This site poses the problem of gripping the face of a β-sheet, where valines and other nonpolar side chains lie among threonines, a glutamine and a histidine. A binder must cover the greasy patches while accommodating the polar groups between them. The target is a pyridoxamine 5'-phosphate oxidase family protein from Actinomadura. All structures and binding outcomes here are computed predictions, not laboratory measurements.

Target sequence: MNTDGDGLGVLGHAECLALLRAAPDGRTGRIVFTDHALPAVEPVAFAVDGDGVIVRTVPGSRLERALLGAVVAFQVDEYDAASDDGWTVTLVGLGGAVPGRPGVRVPGEHVTGRRFAPVAGRPREEAS

Starting binder, an 83-residue minibinder: PSKEELISKMMKVIEQMSKAKVLTVLTVFFYKYSQEALEKVQQFKEGDKVSEEEMKILEGIFKNLSEEQLEMLLSLLEKMKAQ

This is the structural model for those sequences.
């Protein structure tokens, strides 16, 4: 349970990482980076690596060059039909090379997240 | 450290950085945390360094951030400066 102000919707560091690690294989996220002084957003495949993620890139690609050595944000979210809510987790950090493999690592030092509960406090419409 | 101390440190770090590196950090940070601040930063003119006028605009923006946000932003600026 997050306790930032009213505690609703805000995820703690450990919960963010747990949600990130529990995400199904093959899920895409989004990488936010700066391109000519404007934010750019691209969908990316990723893998969890410790407290961070490795974003898949083609070696030498424009995207890889834009992420390496730059502060970037990685975001992933999920709607969970079983619990009828969703969450979003964001990592902001310096993109770094991954020794011996393709990809750019985004560290999890600055992780934030929130939970969405679509009908909290809203009465259902019904004939009752 | 107080918010004034964090802001003072940030302004000194920004003075030591190229404008391109500063804008890389600020664009990503404000994209996630303050659309209003992003819009102001997007109006900054081309140049090698953040101008004195632009530094005053940033100081005003930073005064509206929480201590947690200031600490995060300072950390990111310092890491980007070291690149």

The binder meets the sheet mainly through helices 2 and 5. Each design adds substitutions to the best binder so far, called the parent.

Is K79R+Q83W a gain-of-affinity combination?

Prediction: No, affinity falls sharply. In the parent, K79 on helix 5 forms a salt bridge with target E109, and the terminal Q83 rests against target G69 and L94. The variant has no reliable placement, and the two enlargements cannot be judged separately.

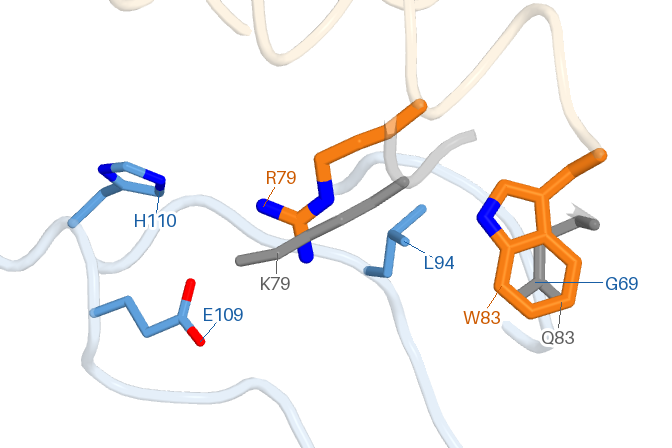
K79R+Q83W near target G69, L94 and E109, with old side chains gray, new ones orange and target residues blue. These views use one predicted model apiece and draw its polar contacts as dashes; the text goes by what most predictions agree on, which may be fewer bonds.

What's the binding verdict on Y31R?

Prediction: Unfavorable, with much weaker binding. Y31 on helix 2 lies against target V32, P39 and V41. Arginine leaves the binding geometry uncertain, plausibly because a flexible, charged chain replaces a ring on a nonpolar patch.

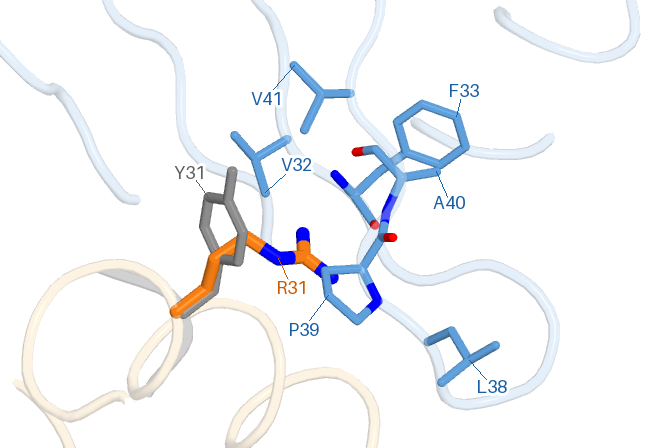
Y31R laid onto the parent's pose, near target V32, P39 and V41.

Is L23K an improvement over the parent?

Prediction: No, it's a long step backward. L23 on helix 2 only grazes target T34, and lysine just brushes target A37. However, binder T27 loses contact with target T34 and L38, suggesting that leucine helps position the helix.

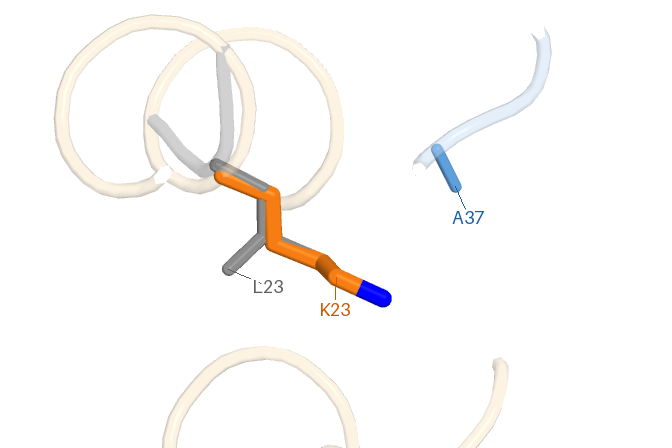
L23K near target A37.

What is the binding consequence of M80N?

Prediction: Greatly reduced binding. M80 on helix 5 covers target A70 and V71, whereas the asparagine variant finds no dependable fit. Its shorter side chain may not reach far enough.

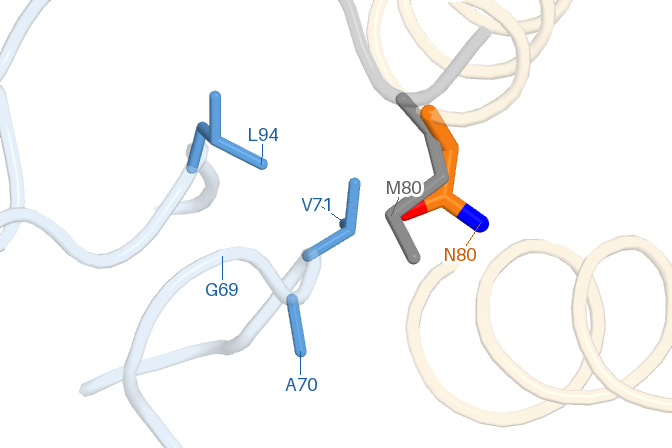
M80N near target G69, A70 and V71.

Does the L76F variant bind better or worse than the parent?

Prediction: Far worse. L76 on helix 5 nestles against target V71, V92 and H110. Phenylalanine keeps these neighbors and adds G93, but binder Y33 and S75 lose their hydrogen bonds to target T112 and H110, and binder M80 leaves target V71. The ring appears too bulky for the space.

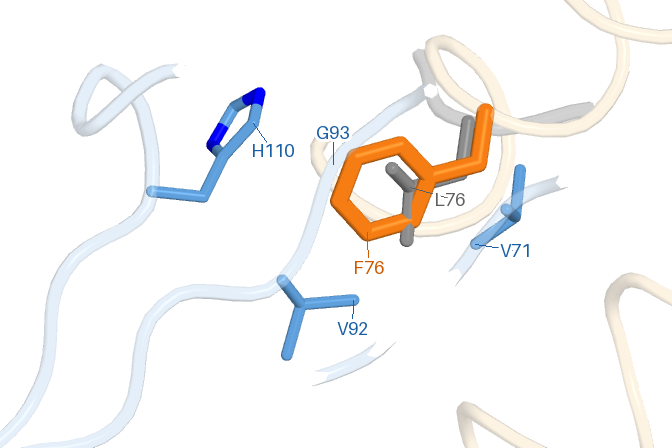
L76F among target V71, V92, G93 and H110.

Does L38M+Q83R gain affinity?

Prediction: No, it loses a great deal. At binder position 38 on helix 3, methionine turns a glancing contact with target P39 into a fuller one. R83 touches target G69 and L94, as glutamine does. These contacts do not explain the loss.

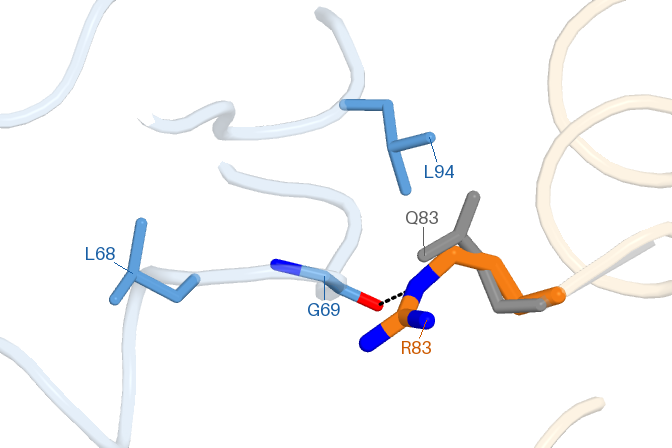
Q83R near target L68, G69 and L94.

What's the verdict on Y31V?

Prediction: Strongly unfavorable, with no clear binding arrangement. Valine is nonpolar but probably too small to span target V32, P39 and V41 as tyrosine does.

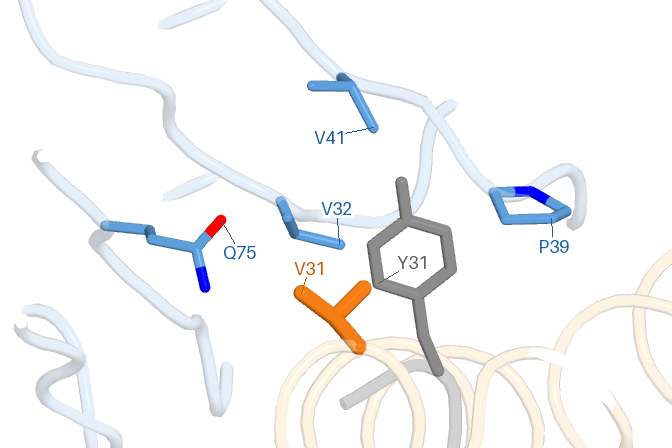
Y31V near target V32, P39 and V41.

Does V28P improve on the parent?

Prediction: No, it's a major setback. V28 sits centrally, against target F33, V71, V72 and A73. The proline variant cannot be placed with confidence. Lacking a backbone NH, proline likely distorts helix 2 at this contact.

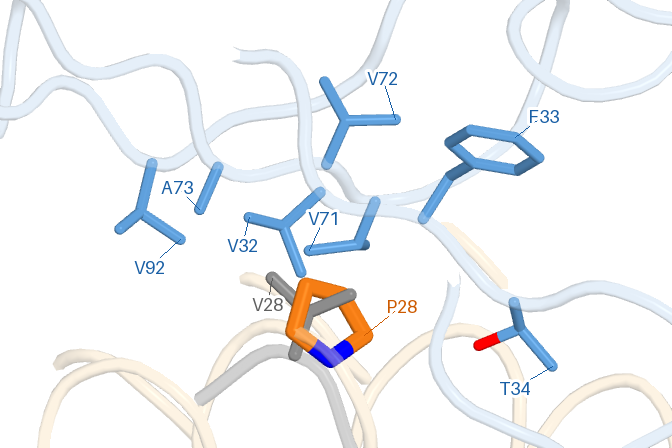
V28P near target F33, V71, V72 and A73.

How does Y31M affect binding?

Prediction: Binding is much reduced, and the pose is unresolved. Methionine offers length and hydrophobicity, so the patch at target V32, P39 and V41 seems to need something more, perhaps a broad, rigid ring.

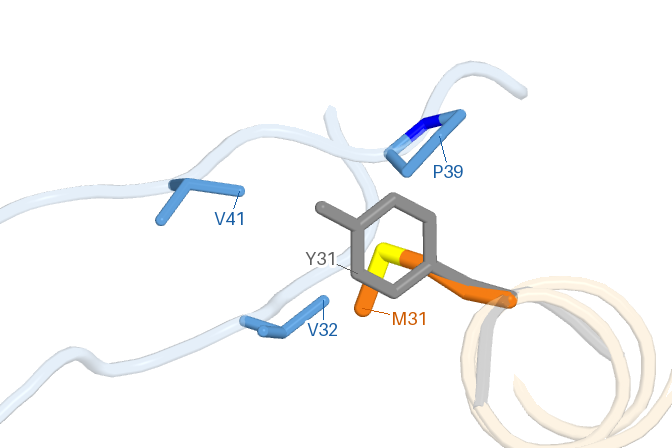
Y31M overlaid on the parent's pose, beside target V32, P39 and V41.

Is binding better or worse with Y33E+L76F?

Prediction: Much worse, with no trustworthy pose. The substitutions replace the helix 2 tyrosine that hydrogen-bonds to target T112 and enlarge the leucine facing target V71, V92 and H110. Since L76F is damaging alone, the effect of Y33E remains unknown.

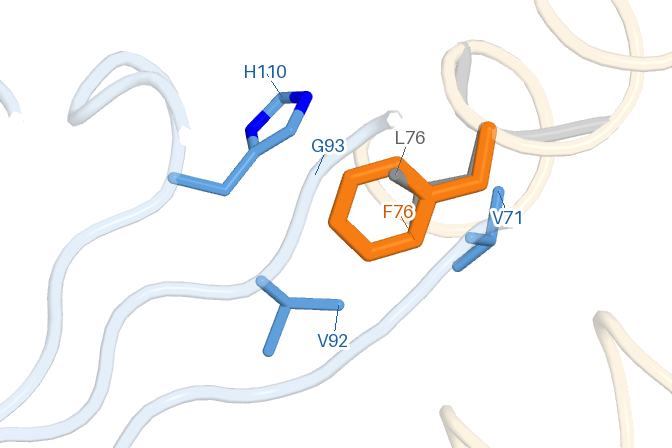
L76F laid onto the parent's pose, near target V71, V92 and H110.

Is Y31Q a gain-of-affinity substitution?

Prediction: No, affinity drops steeply, and the binder's position is uncertain. Glutamine can hydrogen-bond, but its amide is presumably a poor replacement for a ring against target V32, P39 and V41.

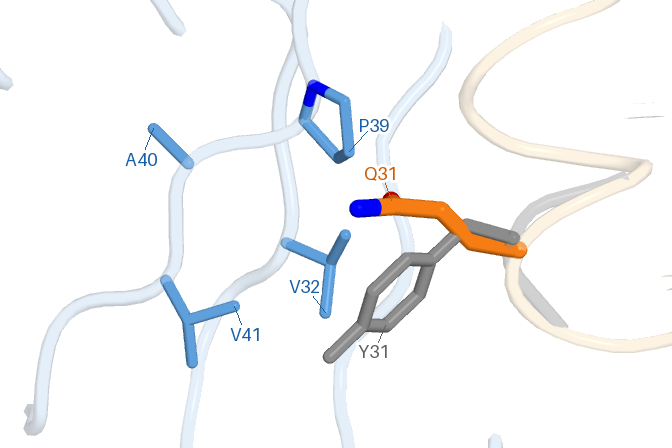
Y31Q superimposed on the parent's pose, near target V32, P39 and V41.

What's the binding verdict on T27V+M80Q?

Prediction: Favorable, with stronger binding. On helix 2, valine swaps threonine's hydroxyl for a methyl, keeping contact with target T34, L38 and P39 and adding A37. On helix 5, Q80 gives up methionine's contact with target A70, stays against V71 and hydrogen-bonds to the backbone of G69 and V71. Binder T24 now touches target A70.

Glutamine's extra methylene may let it reach backbone groups that asparagine cannot. Neither substitution is tried alone, so the credit stays with the pair. This design becomes the parent.

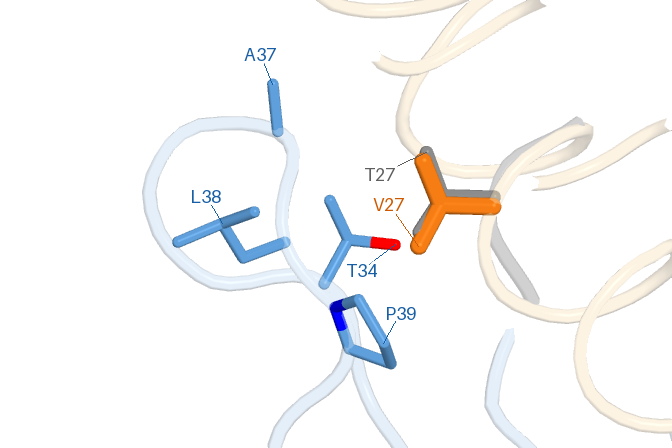
T27V among target T34, A37, L38 and P39.

Is K32R an improvement over this parent?

Prediction: No, it's on par. K32 on helix 2 touches and hydrogen-bonds to target T90. Arginine keeps the contact but bonds to target T112 instead, apparently an even trade. The parent keeps lysine.

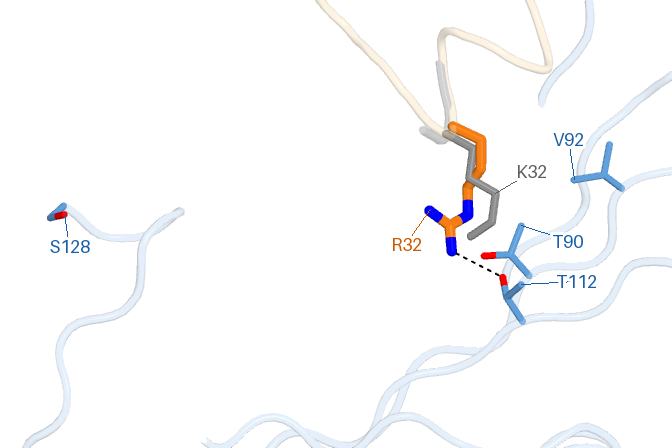
K32R near target T90, V92 and T112.

What does L38M alone do to binding?

Prediction: Binding is essentially unaltered. Methionine again meets target P39 more fully than leucine, without evident benefit, and is not carried forward. This points to Q83R as the likely liability in the earlier pair, although the parent differs.

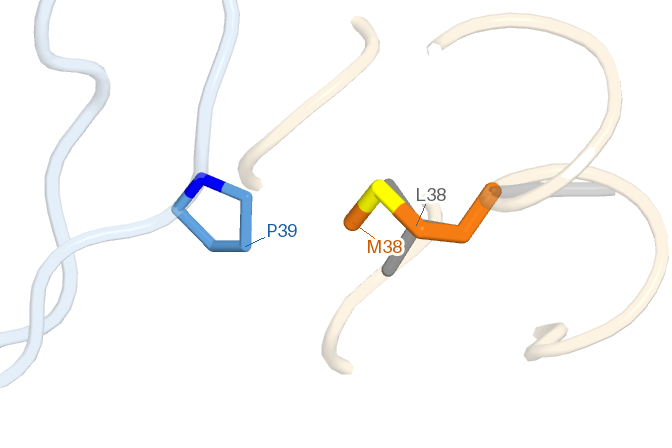
Binder substitution L38M beside target P39.

Compared with the parent, how well does the Y31D variant bind the target?

Prediction: Far worse, with no settled pose. Aspartate removes the ring and would put a short, charged group against target V32, P39 and V41, where shedding water is probably costly.

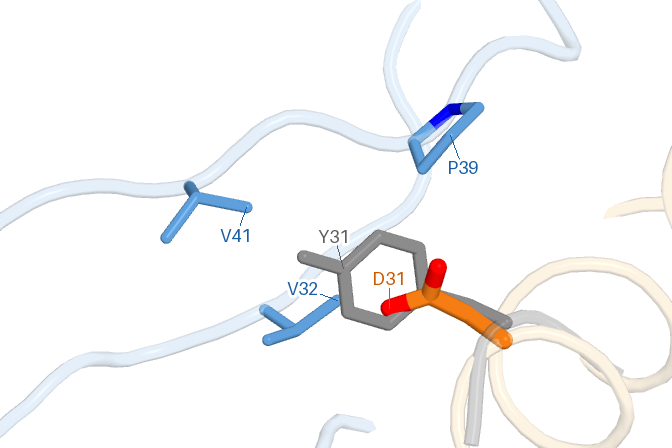
Y31D laid onto the parent's pose, near target V32, P39 and V41.

Does K32I raise affinity?

Prediction: Yes, affinity improves. Isoleucine forfeits lysine's hydrogen bond to target T90 but fits against A73, Q75 and T90. Together with the arginine result, this suggests that close nonpolar contact is worth more here than a hydrogen bond from a long, charged chain. K32I joins the parent.

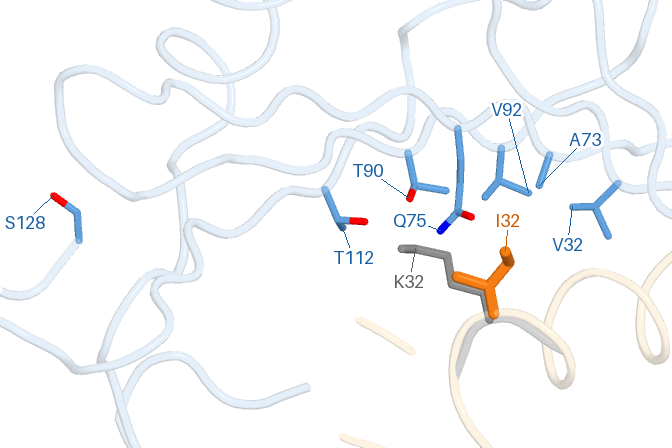
K32I near target A73, Q75 and T90.

What's the verdict on V25M+Y31I?

Prediction: Unfavorable, with far weaker binding. M25 on helix 2 touches target V71 just as valine does, but I31 retains only target P39, losing V32 and V41. Binder V27 also loses target L38, and binder I32 loses target Q75. Given the other results at position 31, the missing ring is the likelier cause, though V25M is not isolated.

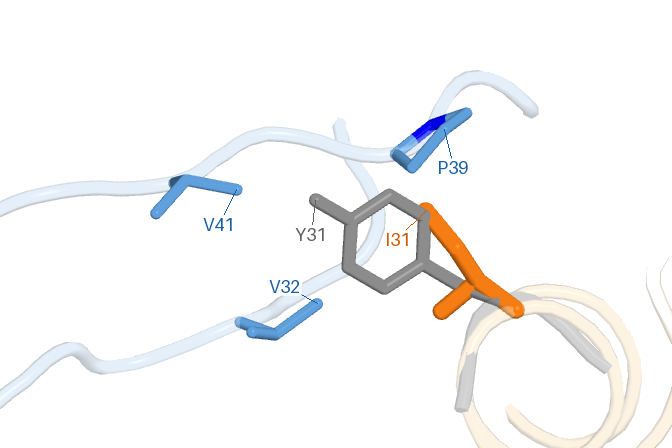
Y31I near target V32, P39 and V41.

The best design overall carries T27V+K32I+M80Q. It is predicted to bind far better than the starting binder, through a confidently modelled interface.

Final sequence: PSKEELISKMMKVIEQMSKAKVLTVLVVFFYIYSQEALEKVQQFKEGDKVSEEEMKILEGIFKNLSEEQLEMLLSLLEKQKAQ

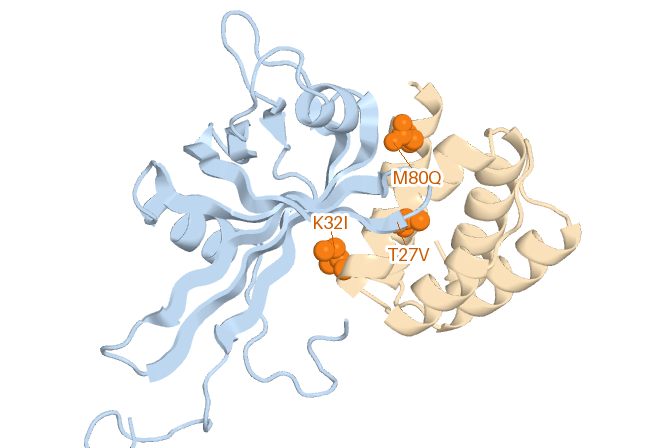
The final complex, with the target pale blue, the binder pale orange and side chains that differ from the start as orange spheres.

What does this target want from a binder?

On helix 2, the predictions favor compact nonpolar side chains around an aromatic ring: V27 against target T34, L38 and P39, V28 against target F33, V72 and A73, and I32 against target A73, Q75 and T90. Y31 covers target V32, P39 and V41, and every replacement tried is predicted to weaken binding greatly, though other aromatics are untested.

On helix 5, they favor a leucine-sized residue at 76 and, alongside V27, a glutamine at 80 that reaches the target backbone at G69 and V71. The modelled interface also retains hydrogen bonds from binder T24, Y33 and S75 to target T34, T112 and H110, respectively, and the salt bridge from binder K79 to target E109.

The predictions argue against lysine at binder position 23, proline at 28, loss of the ring at 31, phenylalanine at 76 and asparagine at 80. Larger residues at 83 also look risky, although they appear only in paired substitutions.